# Nanobody mutations against a Romboutsia XRE-family regulator

The target is the XRE-family helix-turn-helix domain of a DNA-binding transcriptional regulator from Romboutsia.

Target sequence: MTKELRKLRTDFDYTQSDLAELLGLKQTSSYSRKENGKVAFSIEEVKKLKQIFKLSTEDVVKIFLN

Starting nanobody, numbered sequentially along the chain: QVQLVESGGGVVQAGGSLRLSCAASGSDFTVLKMAWYRQAPGNVRRLVAAIGRIRGRTNYEDSVRGRFTISRDNAENTVSLQMNSLKPEDTAIYYCNVRVYRRGSLEADDSWGQGTQVTVSS

Predicted structure:
């Protein structure tokens, strides 16, 4: 999860701050902990990430359920 | 499948200008970073300039900074390279490079244009 999500974020030219804002997180560190695997993403946050990165259902499974 | 169409190359005298253009077409992809590379005879292909998708951050090889300007049009999926104050050492084949993301793939792929010759005569 961590490597895949970081690669997606950088490939799409988003900062962690950008994603924190898009997910409705008040602090960039809240996003950073989730990206680093310290804190889980909520189901709603995963749905938002699917839209942001234009992921297929298969991509979501590979990244978040593996 | 993504298709890249490059234009704008040619022969120009030192001190002159050229503008390269590259349009990405196709379906079922998102265009990420766009870039120009060049390859002089006997050398490896090297980055000239790159531009990011969201923030539009640019990166230039030191030898072209201040002379070349990369820009992109996300509505047309087009990247351009304005080349001013051209020098004979800028002579090379210039390649459009586009990183694309396709649905159902976790890896972005690089696509390359066919290359366009730029020749700067002294």
């Amino acid at each position: 999860m961590t490597k895949e999500l970081r690669k997606l974020r950088t490939d799409f030219d988003y900062t962690q701050s950008d994603l924190a804002e898009l997910l409705g997180l008040k602090q960039t560190s809240s996003y950073s902990r989730k990206e680093n695997g310290k804190v889980a993403f909520s189901i709603e946050e995963v749905k938002k990430l699917k839209q942001i990165f234009k992921l297929s259902t298969e991509d979501v499974v590979k990244i978040f359920l593996n | 499948q993504v298709q890249l169409v490059e234009s704008g190359g040619g022969v120009v005298q030192a001190g002159g200008s050229l503008r390269l253009s590259c349009a990405a077409s196709g379906s079922d992809f998102t265009v990420l970073k766009m870039a120009w590379y060049r390859q002089a005879p006997g050398n490896v292909r090297r980055l000239v300039a790159a531009i990011g998708r969201i923030r539009g951050r640019t990166n230039y090889e030191d030898s072209v900074r201040g002379r070349f300007t990369i820009s992109r049009d996300n509505a047309e999926n087009t990247v351009s390279l304005q080349m001013n104050s051209l020098k004979p050492e800028d002579t090379a084949i210039y390649y459009c490079n586009v990183r694309v993301y396709r649905r159902g793939s976790l890896e972005a792929d690089d696509s390359w244009g066919q290359g366009t010759q730029v020749t700067v005569s002294s």

All structures and mutation effects here are computed predictions for the binding interface, not measurements.

## Mutant 1

Q: What happens when the binder's isoleucine 54, in CDR2, is changed to tyrosine?

A: The mutation is predicted to improve binding. The starting nanobody cannot be placed reliably on the target, whereas Tyr54 lies against the target's Asp13, Tyr14 and Asp18, and its backbone hydrogen-bonds to Asp13. The broad ring may help seat CDR2 on this target loop. This mutant becomes the baseline.

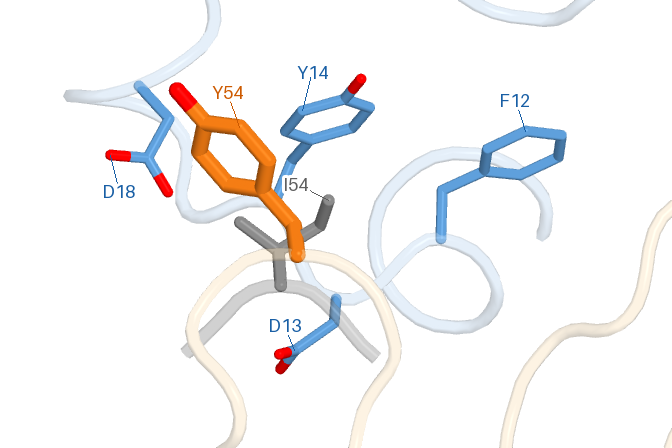
Isoleucine 54 to tyrosine, with the old side chain gray, the new one orange and target Phe12, Asp13, Tyr14 and Asp18 blue. In every panel, a dashed line is a polar contact in that particular model; the discussion ignores those that don't recur across predictions.

## Mutant 2

Q: How does the binder fare with leucine 32 to glutamate in CDR1 and arginine 103 to glycine in CDR3?

A: The pair is expected to hurt, and the baseline stays. Leu32 rests against target Asp11 and Phe12, while Arg103 sits near the like-charged target Lys50. The mutant has no dependable docking. A carboxylate beside an aspartate and a nonpolar ring is a plausible cause, but the glycine could also contribute.

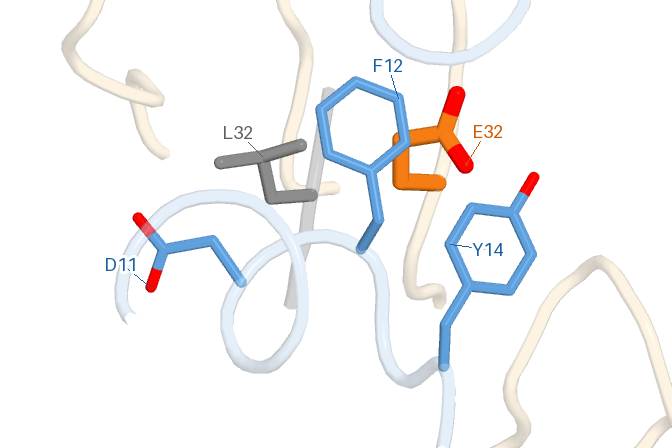
Leucine 32 to glutamate, shown with target Asp11, Phe12 and Tyr14.

## Mutant 3

Q: What is the effect of arginine 57 to lysine in the binder's CDR2?

A: It is predicted to be neutral and is not kept. Arg57 forms a salt bridge with target Asp13 and a hydrogen bond to its backbone. Lys57 holds no lasting contact, and the bond from binder Tyr54 to Asp13 also disappears. These interactions apparently add little in this baseline.

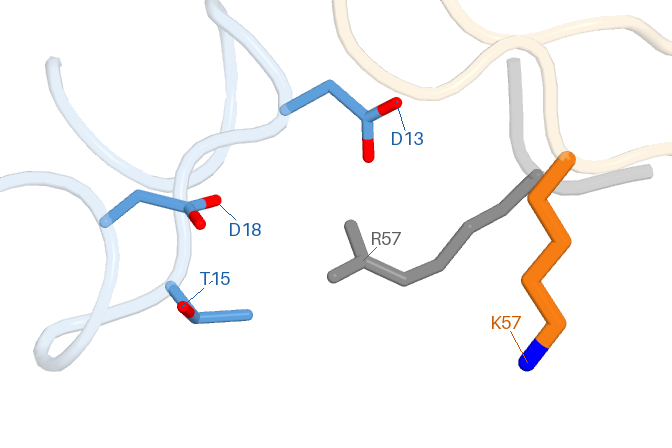
Arginine 57 to lysine beside target Asp13, Thr15 and Asp18.

## Mutant 4

Q: What follows from tyrosine 101 to histidine in the binder's CDR3?

A: Little change in binding is predicted, so Tyr101 stays. The tyrosine nestles against target Leu8, Phe12 and Leu55 and hydrogen-bonds to Asp59. The smaller histidine retains only the Phe12 contact, which suggests that filling the rest of this patch is optional.

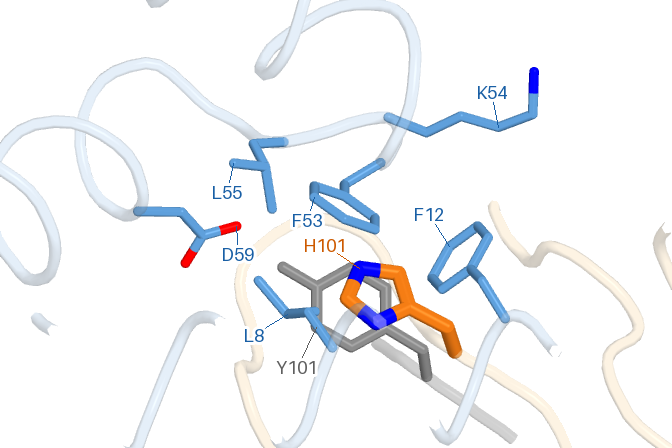
Tyrosine 101 to histidine, with target Leu8, Phe12, Leu55 and Asp59 among the residues drawn.

## Mutant 5

Q: Suppose the binder's CDR3 takes arginine 103 to glutamate and leucine 106 to arginine. What results?

A: The predicted effect is neutral, and neither mutation is kept. Glu103 removes the like-charge pairing with target Lys50 but only grazes Lys54. Leu106 lies against target Asp59, Lys62 and Ile63. Arg106 still meets Asp59 and Ile63 and adds a salt bridge to Asp59, but brings its charge close to Lys62.

Elsewhere, binder Tyr54 gives up target Asp13 and reaches Leu22, binder Tyr101 gains the target's Phe53 backbone and Lys54, and binder Thr30 leaves target Phe12. Gains and losses may cancel.

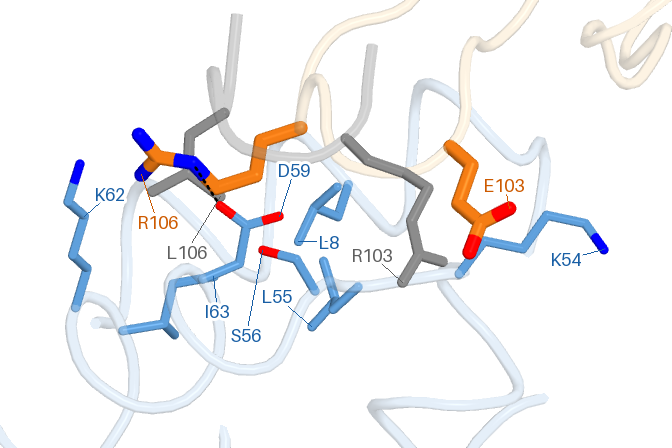
Leucine 106 to arginine and arginine 103 to glutamate near target Lys54, Asp59, Lys62 and Ile63.

## Mutant 6

Q: What about tyrosine 101 to tryptophan with serine 105 to aspartate, both in the binder's CDR3?

A: The pair is expected to make little difference, and the baseline is unchanged. Trp101 covers target Leu8, Phe12 and Leu55 as tyrosine does, exchanging the Asp59 hydrogen bond for bonds to the backbone of Phe53 and Lys54. Binder residue 105 only brushes target Asp59 in either form, and binder Thr30 loses target Phe12. The larger ring seems to fit without a clear advantage.

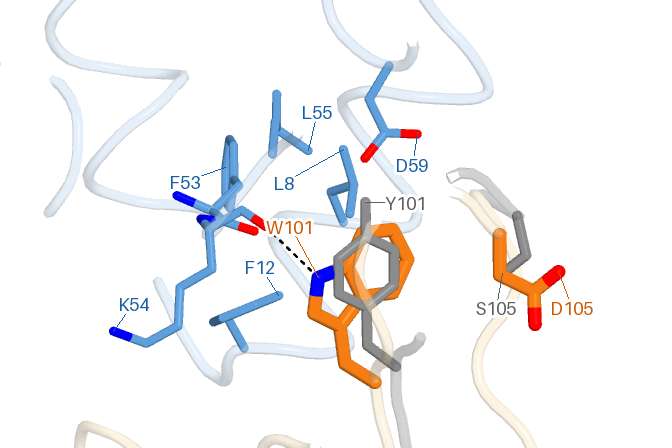
Tyrosine 101 to tryptophan and serine 105 to aspartate, with target Leu8, Phe12, Phe53, Lys54, Leu55 and Asp59.

## Mutant 7

Q: How does the binder respond to tyrosine 101 to asparagine?

A: This mutation is predicted to be neutral and is set aside. Asn101 only skims target Leu8 and Phe12, giving up the tyrosine's close packing and its bond to Asp59. Since a small amide does about as well as a ring, this side chain probably does not anchor the complex.

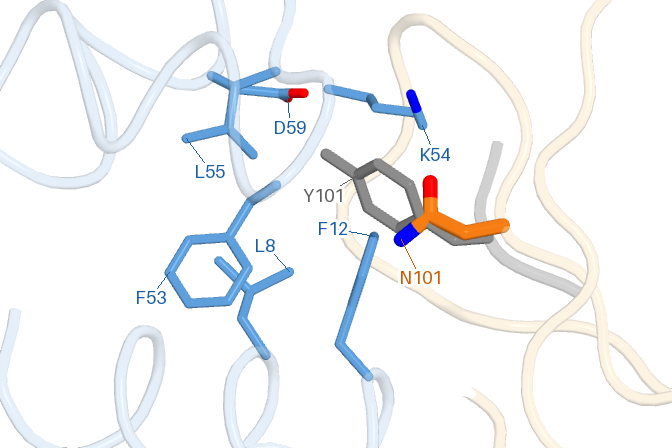
Tyrosine 101 to asparagine near target Leu8, Phe12, Leu55 and Asp59.

## Mutant 8

Q: What comes of the binder's tyrosine 54 to valine in CDR2 with glutamate 107 to arginine in CDR3?

A: Predicted binding stays about level, and neither mutation is carried forward. Val54 keeps the backbone bond to target Asp13 and the packing against Asp13 and Tyr14, but loses Asp18. Arg107 drops the glutamate's salt bridge to target Lys7, and binder Arg57 loses its bond to the target's Asp13 backbone.

A ring at binder position 54 is thus not essential in this combination. The contacts do not explain why valine is tolerated when the similar starting isoleucine gives no reliable docking.

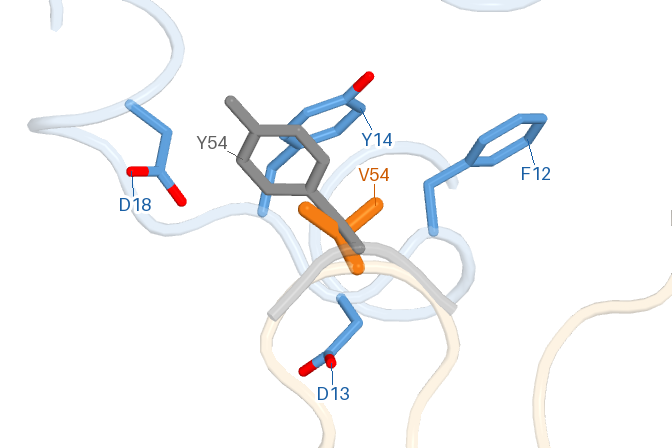
Tyrosine 54 to valine against target Phe12, Asp13, Tyr14 and Asp18.

## Mutant 9

Q: What does arginine 53 to tyrosine do in the binder's CDR2?

A: It is expected to help, and it joins the baseline. Arg53 leans on target Phe12 but carries a positive charge close to target Lys54. Tyr53 keeps the Phe12 contact without that charge, so less repulsion and a good ring-to-ring fit are likely reasons. The predicted gain comes even though binder Thr30 leaves target Phe12 and binder Tyr54 lets go of target Asp13.

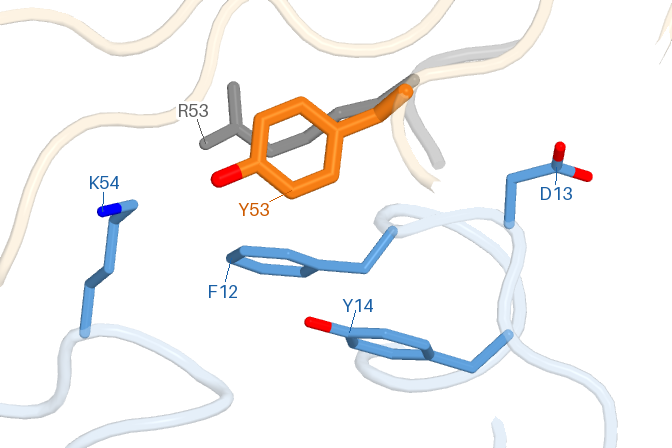
Arginine 53 to tyrosine, shown with target Phe12, Asp13, Tyr14 and Lys54.

## Mutant 10

Q: What happens with tyrosine 53 to phenylalanine and arginine 57 to proline in the binder's CDR2?

A: The pair is predicted to impair binding severely and is dropped. In the baseline, Tyr53 meets target Phe12, and Arg57 now forms its salt bridge with target Asp18. The mutant cannot be positioned with confidence. Proline restricts the backbone and lacks an amide hydrogen, so it may distort CDR2, though loss of the tyrosine hydroxyl cannot be excluded.

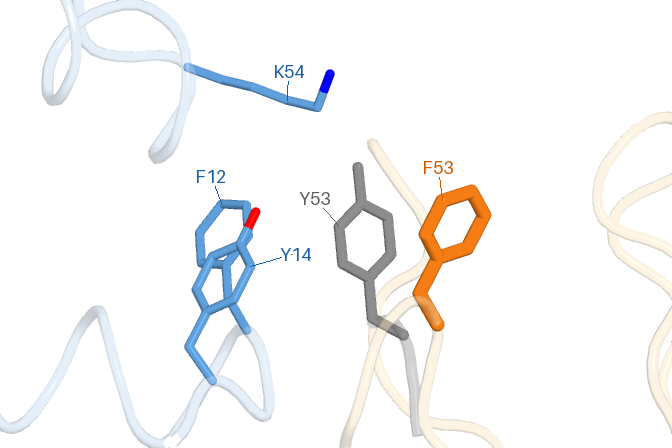
Tyrosine 53 to phenylalanine, laid onto the earlier design's pose, with target Phe12, Tyr14 and Lys54.

## Mutant 11

Q: How do the binder's tyrosine 53 to glutamate and leucine 106 to tryptophan play out together?

A: The predicted effect is strongly negative, so the baseline holds. No trustworthy docking remains. Glu53 replaces the ring beside target Phe12 with a charge, while Trp106 adds bulk where leucine fits against target Asp59, Lys62 and Ile63. Either mutation could be responsible.

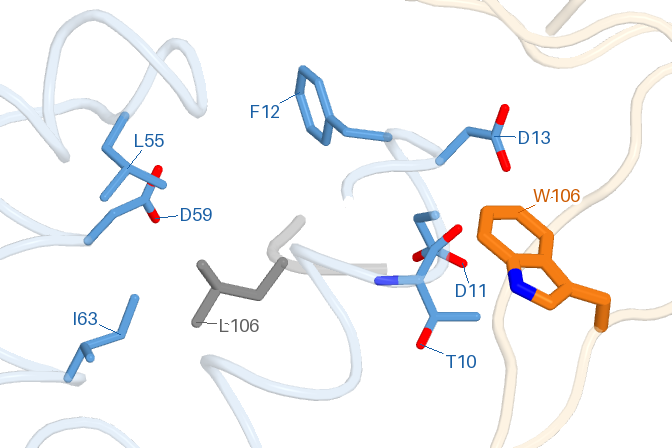
Leucine 106 to tryptophan, laid onto the earlier design's pose, with target Leu55, Asp59 and Ile63 among the residues drawn.

## Mutant 12

Q: What is the result of the binder's arginine 57 to serine with arginine 103 to alanine?

A: The pair is predicted to be beneficial and forms the new baseline. Arg57's salt bridge to target Asp18 goes, but Ser57 hydrogen-bonds to target Asp13 through both backbone and side chain. The backbones of binder Arg55 and Gly56 also bond to Asp13, and binder Tyr54 settles against it again. Ala103, like the arginine, makes only glancing contacts around target Lys54, Ser56 and Asp59.

A small serine may let CDR2 close around the Asp13 carboxylate, although the two mutations cannot be credited separately.

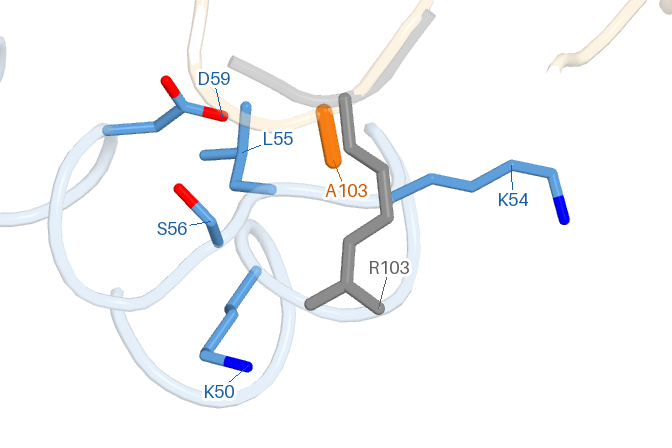
Arginine 103 to alanine near target Lys50, Lys54, Leu55, Ser56 and Asp59.

## Mutant 13

Q: What is the effect of leucine 32 to isoleucine in the binder's CDR1?

A: No real change in binding is expected, and Leu32 stays. Both isomers sit against target Asp11 and Phe12, so the site seems to accept either nonpolar shape. Binder Arg99 loses its salt bridge to target Asp11, and binder Tyr101 loses the target's Phe53 backbone and Lys54, without evident cost.

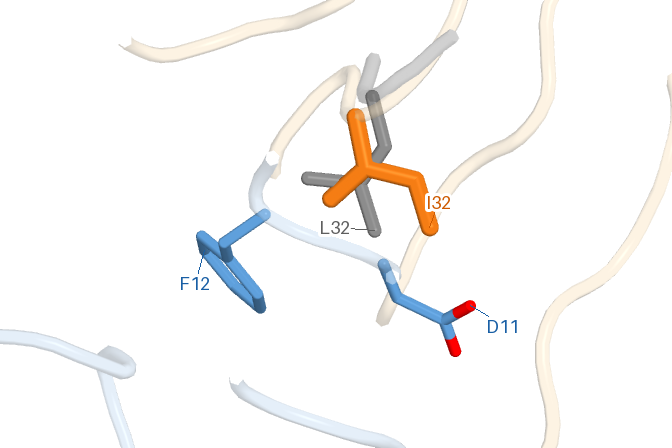
Leucine 32 to isoleucine against target Asp11 and Phe12.

## Mutant 14

Q: What follows from arginine 99 to glutamate and aspartate 110 to glutamate in the binder's CDR3?

A: Together they are predicted to improve binding, and both enter the baseline. Glu99 gives up the arginine's salt bridge to target Asp11 and finds no stable partner. Binder residue 110 has none before or after, and binder Leu106 loses target Lys62. The contacts do not explain the predicted gain.

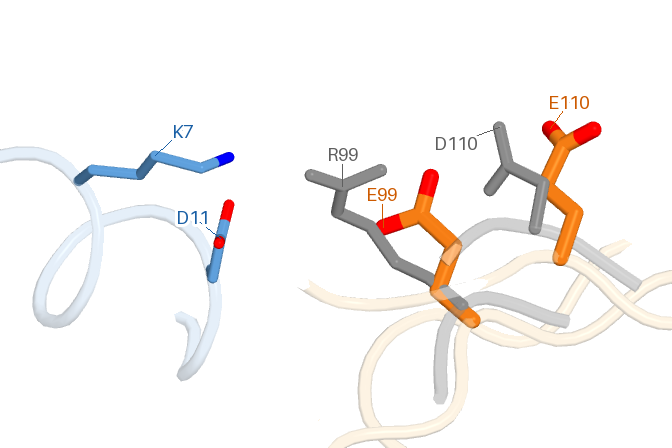
Arginine 99 to glutamate and aspartate 110 to glutamate, with target Lys7 and Asp11.

## Mutant 15

Q: How does the binder fare with tyrosine 53 to isoleucine?

A: This mutation is expected to hurt badly and is discarded. Tyr53 lies against target Phe12, whereas the isoleucine mutant has no reliable placement. Being nonpolar is apparently not enough here. Tyrosine and the earlier arginine both offer a long side chain with a flat end, which may suit Phe12 better than a short, branched one.

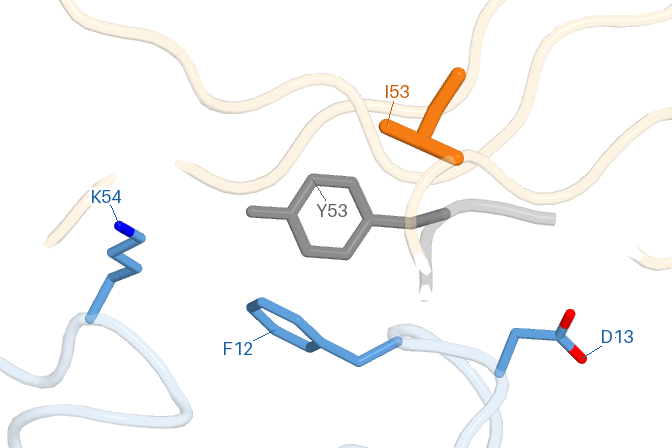
Tyrosine 53 to isoleucine beside target Phe12, Asp13 and Lys54.

## Mutant 16

Q: What happens when the binder combines leucine 32 to isoleucine, glycine 56 to phenylalanine and tyrosine 101 to leucine?

A: The predicted effect is positive, and all three join the baseline. Ile32 keeps target Asp11 and Phe12, and Phe56 preserves the glycine's backbone bond to target Asp13. Leu101 retains target Phe12 but sheds the tyrosine's contacts with Leu8, Lys54 and the Phe53 backbone. Binder Thr30 returns to Phe12, and the backbone of binder Leu106 gains a hydrogen bond to target Lys7.

The loops may be seated better overall. Ile32 alone is predicted to be neutral in an earlier baseline, which points toward the other mutations or the combination.

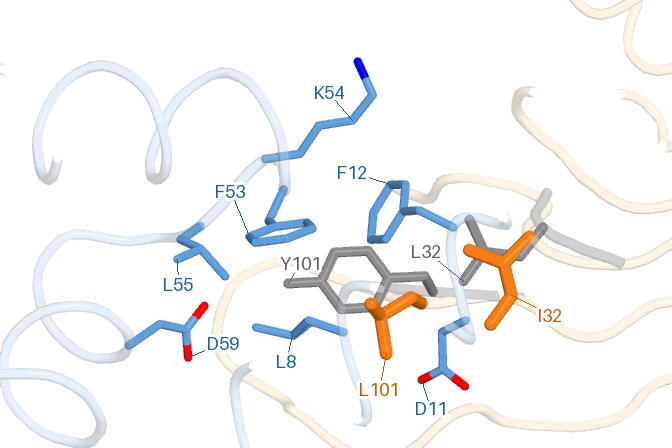
Tyrosine 101 to leucine and leucine 32 to isoleucine, with target Leu8, Asp11, Phe12 and Lys54 among the residues drawn.

## Mutant 17

Q: What comes of the binder's serine 57 to asparagine with alanine 103 to glutamine?

A: The pair is predicted to be highly deleterious and is not kept. Asn57 still hydrogen-bonds to target Asp13, but the backbone bonds from binder residues 55, 56 and 57 vanish, and binder Arg55 no longer lies against target Asp18. Gln103 makes the same faint contacts as alanine, while binder Gly104 gains a backbone bond to target Lys62. The loosened hold on Asp13 is the likeliest cause, though neither mutation is tested alone.

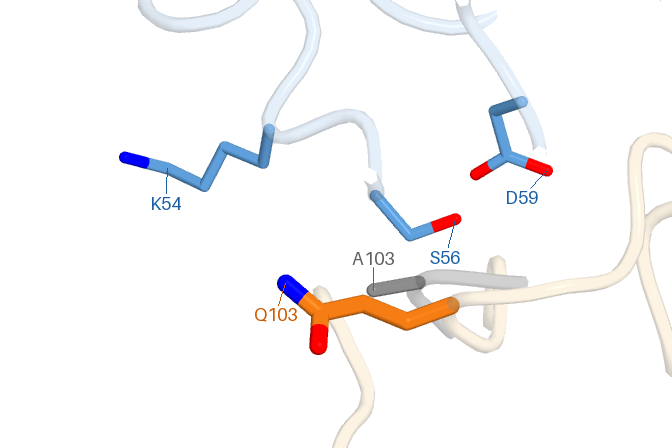
Alanine 103 to glutamine near target Lys54, Ser56 and Asp59.

## Mutant 18

Q: What about the binder's isoleucine 32 to lysine with serine 57 to tyrosine?

A: These mutations are expected to hurt greatly, and the baseline stands. The mutant lacks a credible docking. Lys32 puts a charge where isoleucine meets target Asp11 and Phe12, and Tyr57 puts a large ring where serine bonds to target Asp13. Either could disturb the fit.

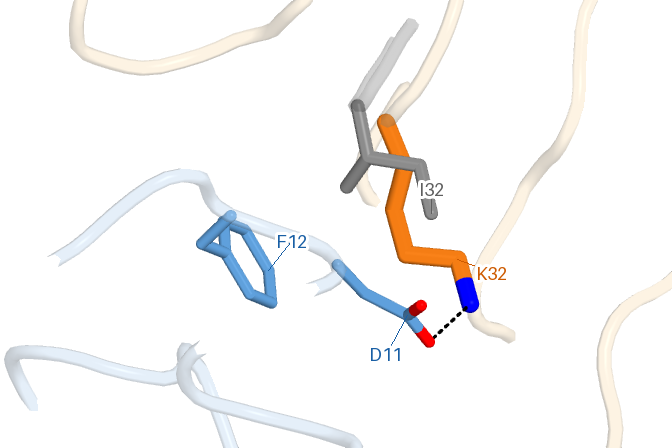
Isoleucine 32 to lysine, shown with target Asp11 and Phe12.

## Mutant 19

Q: What does glycine 52 to glutamine do in the binder's CDR2?

A: It is predicted to impair binding, so Gly52 stays. Glycine only grazes target Asp13, whereas glutamine presses against it. Binder Phe56 loses its backbone bond to Asp13, and binder Arg55 its packing against target Asp18. The added side chain probably crowds the space that the aspartate occupies.

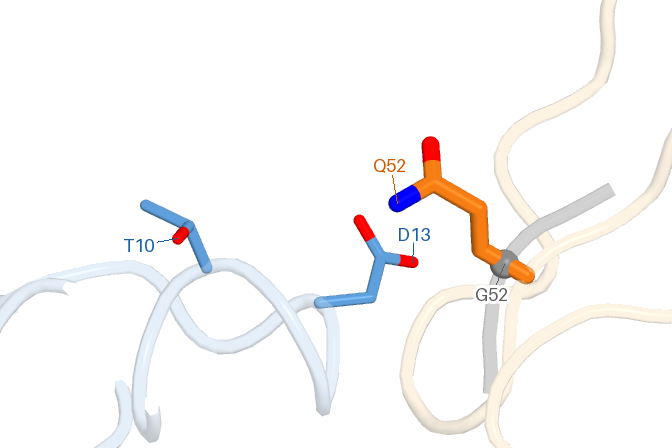
Glycine 52 to glutamine beside target Thr10 and Asp13.

## The final design

The best design overall is mutant 16. It has a confidently modelled interface and is predicted to bind far better than the starting nanobody. It differs from the start at Ile32, Tyr53, Tyr54, Phe56, Ser57, Glu99, Leu101, Ala103 and Glu110.

Final sequence: QVQLVESGGGVVQAGGSLRLSCAASGSDFTVIKMAWYRQAPGNVRRLVAAIGYYRFSTNYEDSVRGRFTISRDNAENTVSLQMNSLKPEDTAIYYCNVEVLRAGSLEADESWGQGTQVTVSS

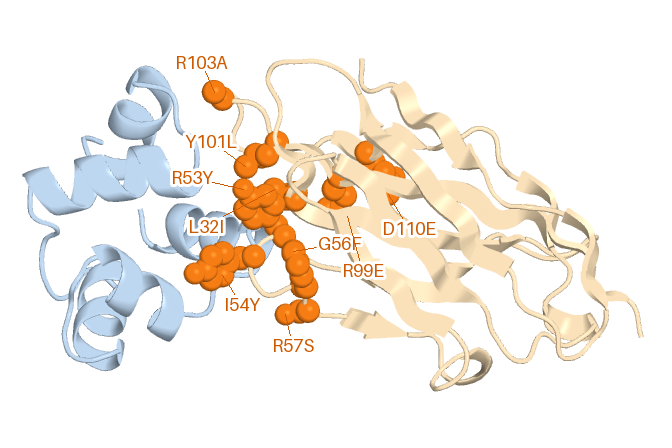
The whole final complex, with the target pale blue, the binder pale orange and the side chains that differ from the start as orange spheres.

## What this target wants from a binder

The predictions favor an interface centered on the target's Phe12 and Asp13. Binder Thr30, Ile32, Tyr53 and Leu101 surround Phe12. Tyrosine is the preferred side chain at 53, and leucine or isoleucine suits 32. Position 101 accepts a wide range of sizes.

Target Asp13 is held by the backbone of binder residues 55 to 57 and by the Ser57 side chain, with Gly52 leaving room. Binder Tyr54 lies against target Asp13, Tyr14 and Asp18 and makes a backbone-to-backbone bond with Phe12, while binder Arg55 forms a salt bridge with target Asp18.

In CDR3, binder Leu106 rests against target Asp59 and Ile63, and the backbones of binder Gly104 and Leu106 bond to target Asp59 and Lys7 respectively. Salt bridges from binder positions 57, 99 and 107 appear dispensable.

The predictions argue against isoleucine at binder position 53 and glutamine at 52. With less certainty, because these come only from paired mutations, they also disfavor a charge at 32, glutamate at 53, tryptophan at 106, and proline, asparagine or tyrosine in place of the favored serine at 57.